# Side-chain swaps in a nanobody against a Bacillota toxin

The nanobody covers a surface made of strands and neighboring helices on the toxin component of a Bacillota toxin-antitoxin system. Its CDR3 loop reaches across both, while CDR1 and CDR2 meet the helices. All structures and binding effects here are computed, not observed.

Target: MLTDLFLAQLKQWAAEDPEITALLVVGSYARGTNKADSDLDLVILTSRKADMVKGPSFVARFGDVERQQTEEYGACTSVRAWYRDGREIEFGLVEPSWASVPLDSGTHRVLSDGYLVLADKEGLFTDLKL

Starting nanobody: QVQLQESGGGLVQPGGSLRLSCAASGSTFSSYFMGWYRQDPGKGRELVALISRSGTTEYAGSVKGRFTISRDNAKNTVYLEMSSLKPEDTAVYYCNAERYKFGAPIGNFWGQGTQVTVSS

In silico complex, binder last:
């Protein structure tokens, strides 16, 4: 569930953390095709990807975590969190170079499928051509 | 799992039109990227057209302006409208379904193919 309050929490997290370069919503929530039981998919561009994967305490920032799991998807490492309130969120961690032009095919697929920019400190997505 | 069945191929004269259909059976059709590929004898399959889950399309340069891919998620079907056909469009056309997560492929399925022959 992507409420106005939760969007504000995400934007505040990105603003407060100097190592977060950009934060995106992707997947069904970005397309507006989400169902009540849809997972929320996020992409976090960060210079501290390895540290965030190794110590993924940041997920507790958004609620009481019931379970979490780390999965690899090419250049993206997903920290998937199930919260006690029933939310399921995938925090897709990537290096800032993930958005470097020319885009690799994986990045191109993610962005072409639909994305929303919650934070973009370096303007990586302002004039991006797909 | 998804199973794909193409139809609509055949013999057509240069300048003619055909509509290919690909019917999908199985669950979650709307979660797949759908595509059409074609193959000449002795060569690899090449992308003709791709349609994302959101409807964003991509075409090979050789078919832009002549071919249109579309999808109907209610009917679990993807289409390729082919117009201004040329002899070089002659090939076996394959329907493809692929799932991605964070840009990485996590499932890939192919149909059996349908022959398109453009000849006078």
């Amino acid at each position: 569930m992507l409420t106005d309050l939760f969007l504000a929490q995400l934007k505040q997290w990105a603003a407060e953390d100097p190592e977060i370069t950009a934060l995106l919503v992707v997947g069904s929530y970005a397309r507006g095709t989400n169902k009540a039981d849809s997972d929320l998919d996020l992409v976090i561009l960060t210079s501290r990807k390895a540290d965030m994967v190794k110590g993924p305490s940041f997920v507790a920032r958004f609620g009481d975590v019931e379970r979490q799991q780390t999965e690899e998807y090419g250049a993206c490492t997903s920290v998937r969190a199930w919260y006690r309130d029933g939310r399921e969120i995938e925090f897709g961690l990537v290096e800032p170079s993930w958005a470097s032009v020319p885009l690799d095919s994986g990045t191109h697929r993610v962005l072409s499928d639909g994305y929303l920019v919650l934070a973009d400190k370096e303007g990586l997505f302002t004039d991006l051509k797909l | 799992q998804v199973q794909l069945q193409e139809s609509g191929g055949g013999l057509v004269q240069p300048g003619g039109s055909l509509r290919l259909s690909c019917a999908a059976s199985g669950s979650t059709f709307s979660s797949y990227f759908m595509g059409w590929y074609r193959q000449d004898p002795g060569k690899g399959r090449e992308l003709v057209a791709l349609i994302s889950r959101s409807g964003t399309t991509e075409y090979a340069g050789s078919v832009k302006g002549r071919f249109t891919i579309s999808r109907d998620n209610a009917k679990n079907t993807v289409y390729l409208e082919m117009s201004s056909l040329k002899p070089e469009d002659t090939a076996v056309y394959y329907c493809n379904a692929e799932r991605y997560k964070f840009g990485a492929p996590i499932g890939n399925f192919w149909g059996q193919g349908t022959q398109v022959t453009v000849s006078s």

Numbering is sequential along each chain. Every swap is in the binder, and each mutant is compared with the running best, initially the starting nanobody.

## Mutant 1

Q: In CDR3, A104 rests against target Y73. What does A104G do?

A: The mutant is predicted to bind more weakly, and no reliable pose emerges. Losing the methyl group may remove packing and loosen the loop.

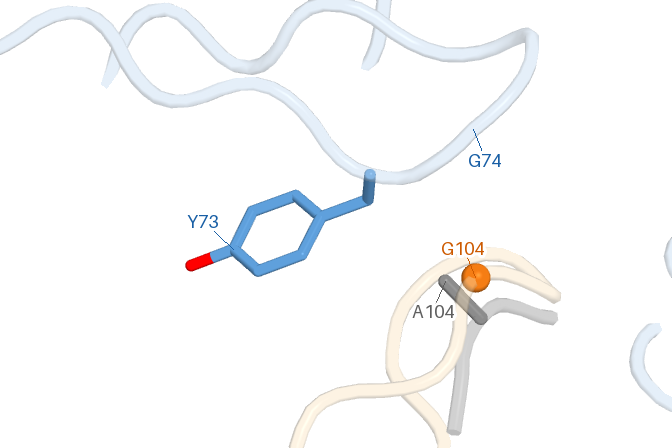
A104G near target Y73 and G74, with the old side chain gray, the new one orange and target residues blue. Only one of the repeated predictions is pictured each time, with dashes for its possible hydrogen bonds; the text goes by what most predictions agree on, which may be fewer bonds.

## Mutant 2

Q: The backbone of CDR3's G103 hydrogen-bonds to target R109. How does G103A fare?

A: It is predicted to bind more weakly. Alanine touches target W98, G106 and T107, but the hydrogen bond disappears, and a methyl group may offer too little in exchange.

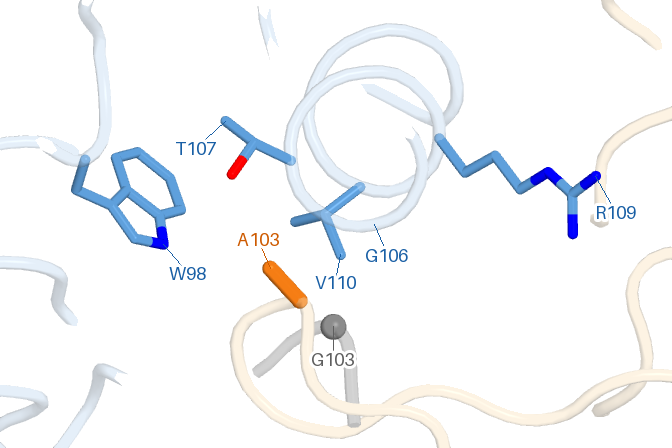
G103A with target W98, G106, T107 and R109.

## Mutant 3

Q: In CDR2, S54 contacts target R31 and the D113 backbone, while G103 bonds to target R109. What follows from S54R/G103D?

A: Predicted binding is weaker. Arginine lies against target R31 and D113; aspartate hydrogen-bonds to target W98 but approaches target D104. Each new charge sits near a like charge, so either could be responsible.

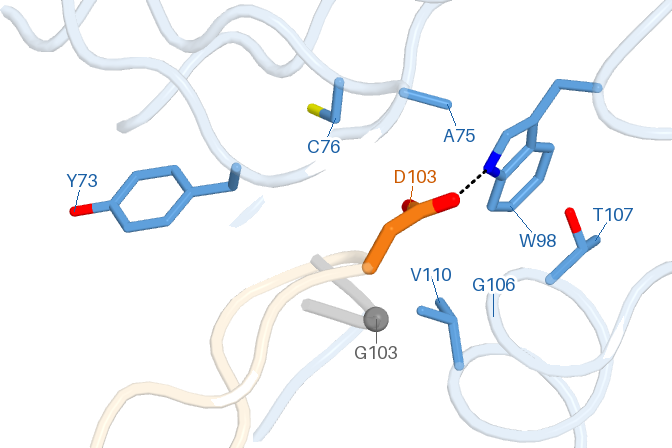
G103D with target A75, W98 and G106.

## Mutant 4

Q: S52 in CDR2 only grazes target S112 and D113. What about S52Y?

A: This mutant is predicted to bind more tightly and becomes the running best. The ring lies against target R109, S112 and D113, probably filling space that serine leaves open. Binder E58 and Y100 gain hydrogen bonds to target H108 and R109, respectively.

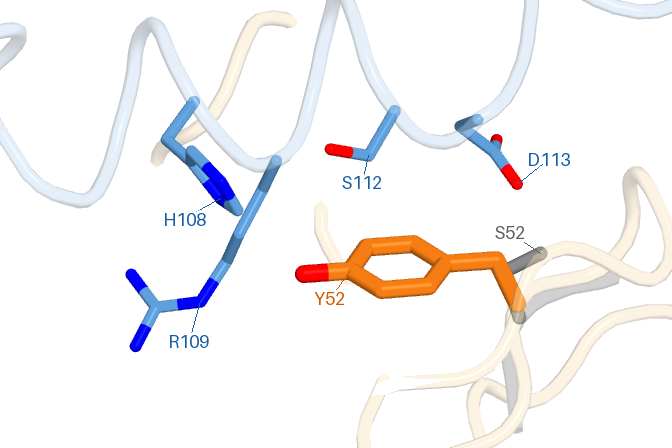
S52Y with target H108, R109, S112 and D113.

## Mutant 5

Q: CDR2's T56 hydrogen-bonds to the target's S112 backbone, and CDR3's F102 nestles among target D41, V43, Y73, C76, S78, E90 and G92. What does T56S/F102A do?

A: Binding is predicted to be far weaker. Serine makes no lasting contact, and alanine retains only target C76 from that pocket. The emptied pocket is the likelier cause, though the swaps come together.

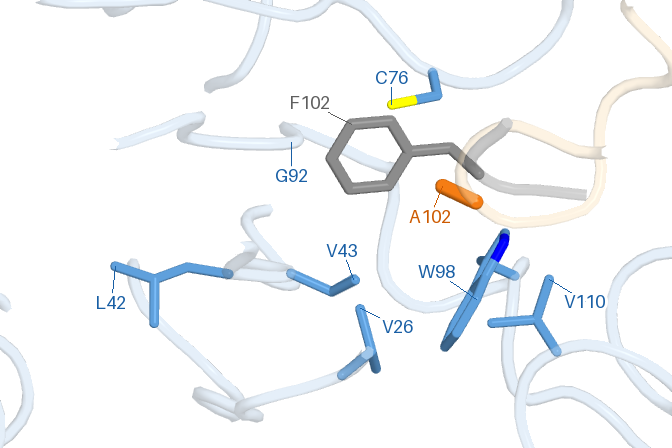
F102A with target V43, C76, G92 and W98.

## Mutant 6

Q: CDR2's E58 hydrogen-bonds to target H108, and G103 now just brushes target G106, R109 and V110. How does E58R/G103P fare?

A: It is predicted to bind far more weakly, with no dependable pose. Charge reversal near the helix or proline's backbone restriction could be the cause.

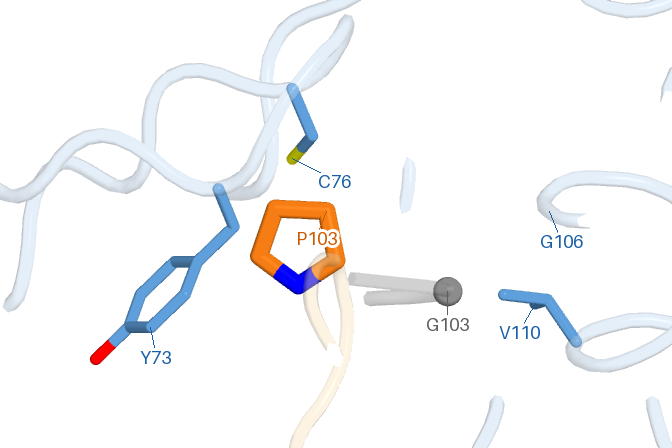
G103P laid onto the earlier design's pose, with target Y73, C76, G106 and V110.

## Mutant 7

Q: CDR3's Y100 lies against target R109 and hydrogen-bonds to it, while F102 occupies the strand pocket. What comes of Y100K/F102Y?

A: The pair is predicted to bind more weakly. Tyrosine stays in the pocket, bonding to the target backbone at L42, E90 and G92. Lysine puts a positive charge beside target R109, a plausible source of repulsion.

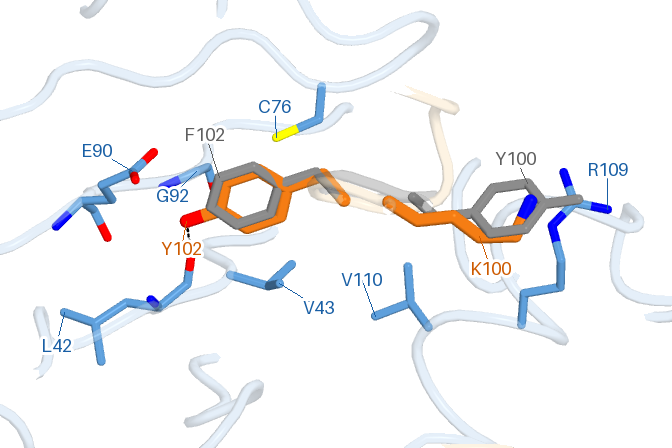
Y100K/F102Y with target L42, E90, G92 and R109.

## Mutant 8

Q: Y100 offers target R109 both packing and a hydrogen bond. What does Y100I change?

A: Predicted binding is about the same, and Y100 stays. Isoleucine keeps the packing without the bond, suggesting that uncharged bulk suffices here.

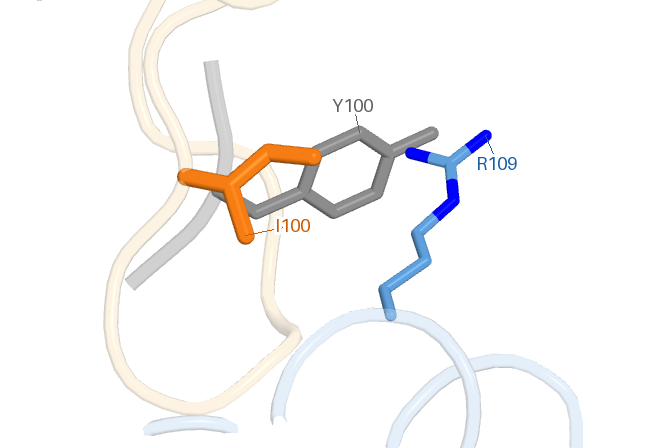
Y100I with target R109.

## Mutant 9

Q: CDR2's L50 has no persistent target contact. What happens with L50W?

A: The mutant is predicted to bind about as tightly, so leucine remains. Tryptophan also makes no lasting contact, although binder G103 regains its bond to target R109.

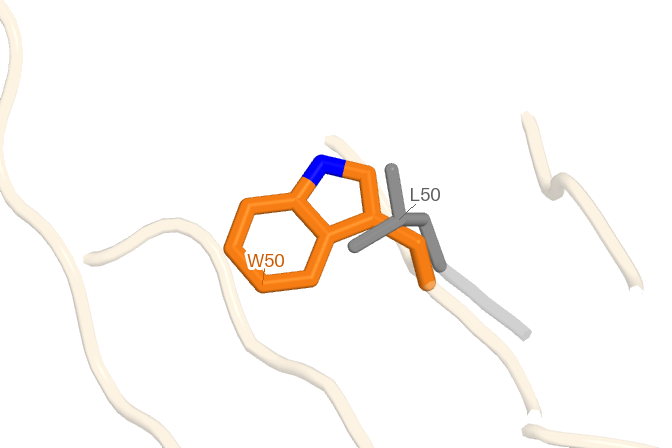
L50W, with no target residue close enough to draw.

## Mutant 10

Q: T56 bonds to the target's S112 backbone, while CDR3's N108 makes no lasting contact. How does T56S/N108S fare?

A: It is predicted to bind more tightly, and both swaps join the running best. Binder S56 only skims target S112, and binder S108 stays free. Binder K101 gains a salt bridge to target D39, but neither swap's own contacts explain the improvement. The result does point toward F102A as the problem in mutant 5.

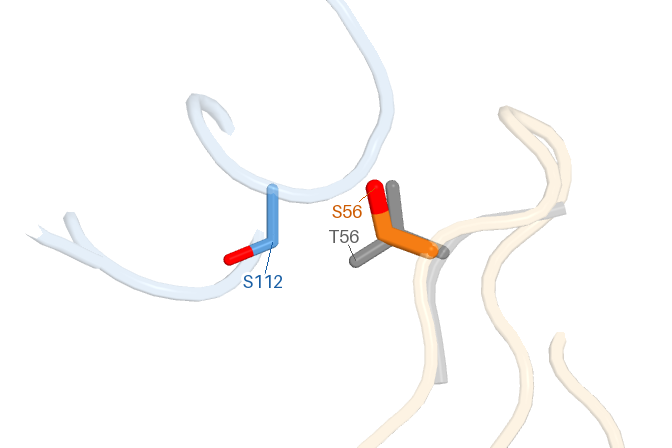
T56S with target S112.

## Mutant 11

Q: Y52 covers target R109, S112 and D113, while CDR3's E98 has no stable contact. What does Y52V/E98D do?

A: Predicted binding is far weaker. Valine no longer reaches target R109, and aspartate makes no stable contact. Lost packing may contribute, but an indirect effect of E98D is also possible.

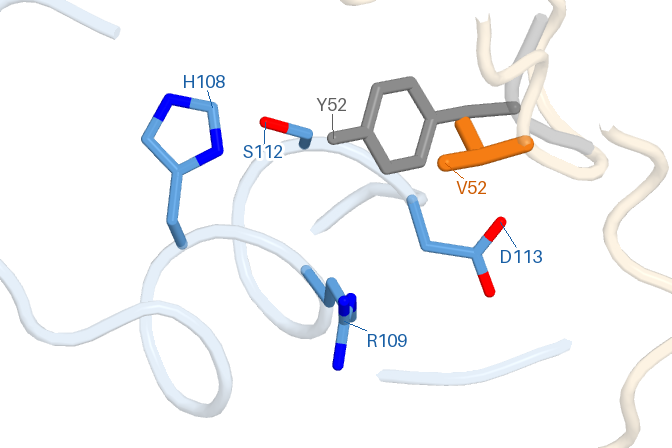
Y52V with target R109, S112 and D113.

## Mutant 12

Q: F102 sits against the target's strands, including V43, C76 and E90. What about F102Y alone?

A: It is predicted to bind about equally well, and phenylalanine stays. Tyrosine keeps most of the packing and bonds to the target backbone at L42 and E90, perhaps just repaying the cost of burying a hydroxyl. This implicates Y100K in mutant 7.

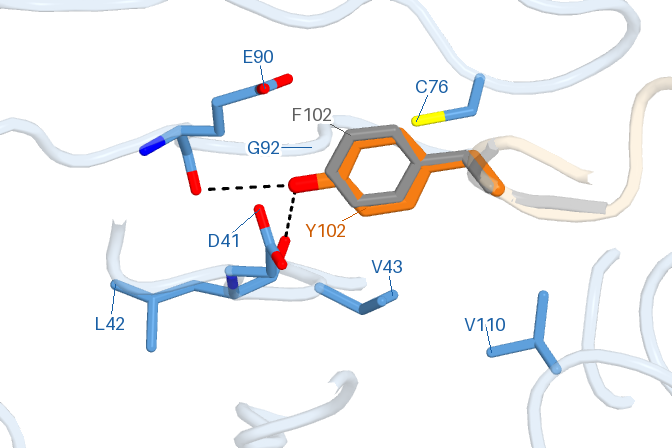
F102Y with target L42, V43, C76 and E90.

## Mutant 13

Q: Y52 spans target R109, S112 and D113, and binder S108 has no lasting contact. What follows from Y52T/S108T?

A: The mutant is predicted to bind more weakly. Binder T52 falls short of target R109, binder T108 stays free, and E58 loses its bond to target H108. Reduced coverage of the helix is a plausible cause.

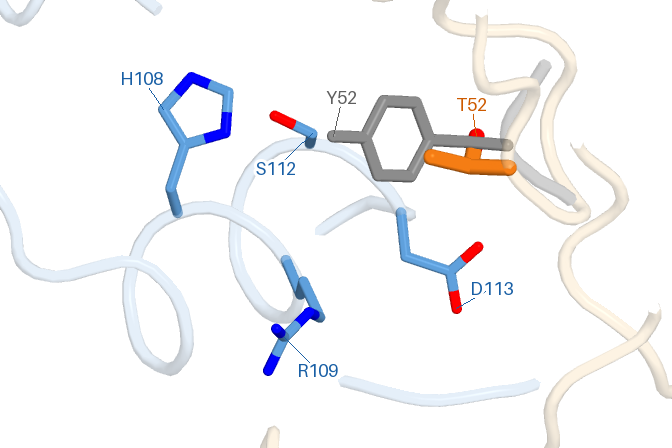
Y52T with target H108, R109, S112 and D113.

## Mutant 14

Q: L50 makes no stable contact, while Y52 lies on target R109, S112 and D113. How does L50W/Y52V fare?

A: Predicted binding is essentially unchanged, and neither swap is kept. Both new side chains touch target R109, so tryptophan may supply the bulk that valine lacks.

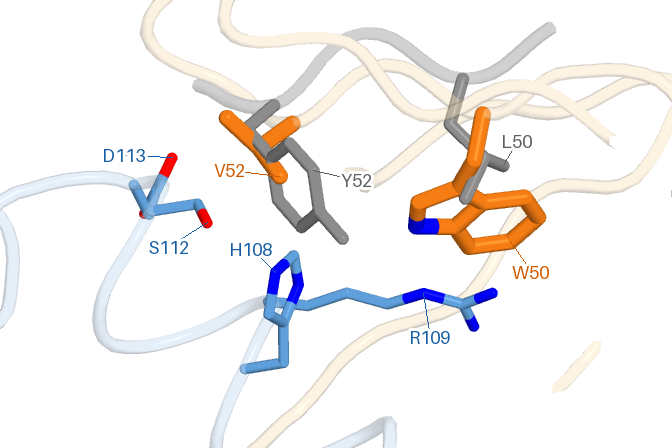
L50W/Y52V with target R109, S112 and D113.

## Mutant 15

Q: Y52 covers target R109, S112 and D113, and G103 lightly touches target G106 and V110. What does Y52F/G103M do?

A: This pair is predicted to bind more tightly and becomes the running best. Phenylalanine preserves the ring's contacts, while methionine reaches target G74, A75, W98, D104 and G106. Its long, flexible, uncharged chain may fill space that alanine, aspartate and proline cannot, though neither swap is tested alone.

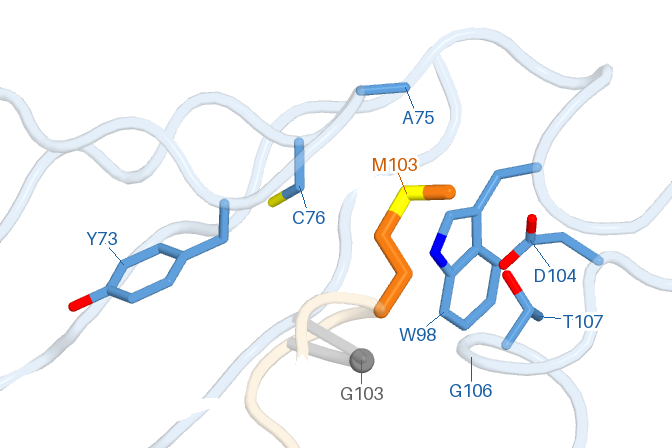
G103M with target A75, W98, D104 and G106.

## Mutant 16

Q: L50 now grazes target R109. What does L50W do in this setting?

A: It is predicted to bind far more weakly. Tryptophan makes no lasting contact, while binder F102 loses a backbone bond to target W98 and M103 leaves target D104. Bulk tolerated earlier may disturb the arrangement with F52 and M103.

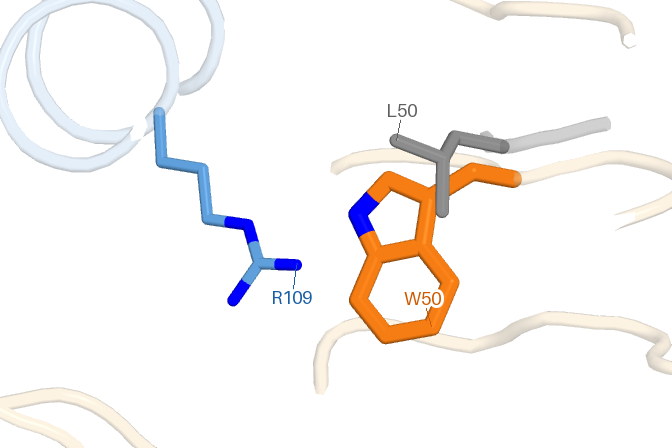
L50W with target R109.

## Mutant 17

Q: Binder L50 and E98 both lightly touch target R109. What comes of L50W/E98D?

A: Binding is predicted to be far weaker, and no convincing pose is found. L50W alone is already costly here, so the role of E98D remains unclear.

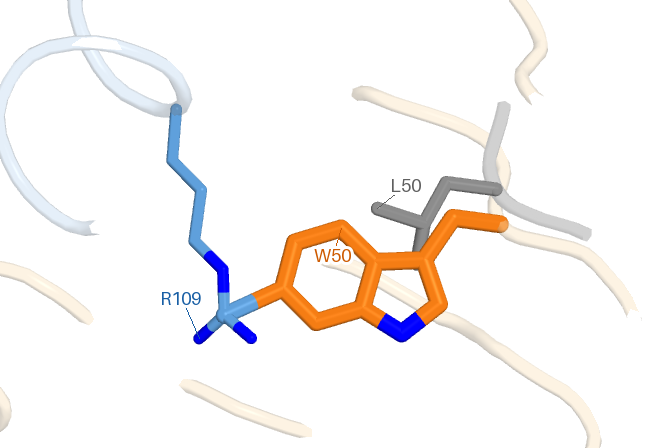
L50W with target R109.

## What this target wants

The overall best is mutant 15, carrying S52F/T56S/G103M/N108S. It is predicted to bind far more tightly than the start, with a confidently modelled interface.

Final nanobody: QVQLQESGGGLVQPGGSLRLSCAASGSTFSSYFMGWYRQDPGKGRELVALIFRSGSTEYAGSVKGRFTISRDNAKNTVYLEMSSLKPEDTAVYYCNAERYKFMAPIGSFWGQGTQVTVSS

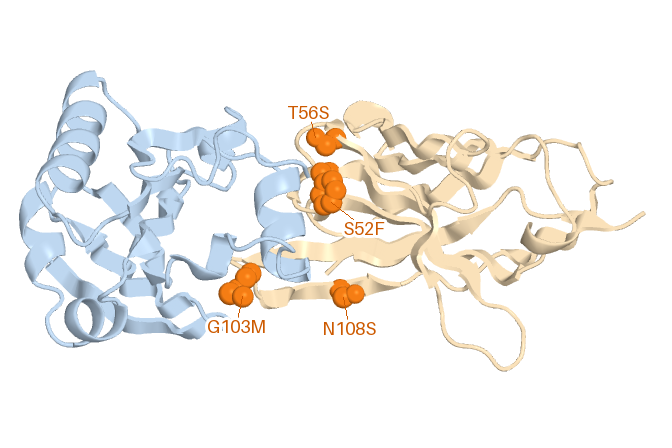
The final complex, with the target pale blue, the binder pale orange and side chains that differ from the start as orange spheres.

The predictions favor an aromatic ring, phenylalanine or tyrosine, at binder position 102 in the strand pocket, and another at 52 across target R109, S112 and D113. They favor uncharged bulk at binder 100 beside target R109, and alanine over glycine at binder 104 against target Y73. Methionine at binder 103 is supported together with F52, and the serines at 56 and 108 only as a pair.

Polar contacts complete the modelled interface: binder R53 pairs with target D113, K101 with target D39 and E90, and E58 with target H108, though none is tested alone.

The predictions argue against emptying the pocket, placing like charges together, putting alanine, aspartate or proline at binder 103, shrinking 52 without compensating bulk, and adding tryptophan at 50 once F52 and M103 are present.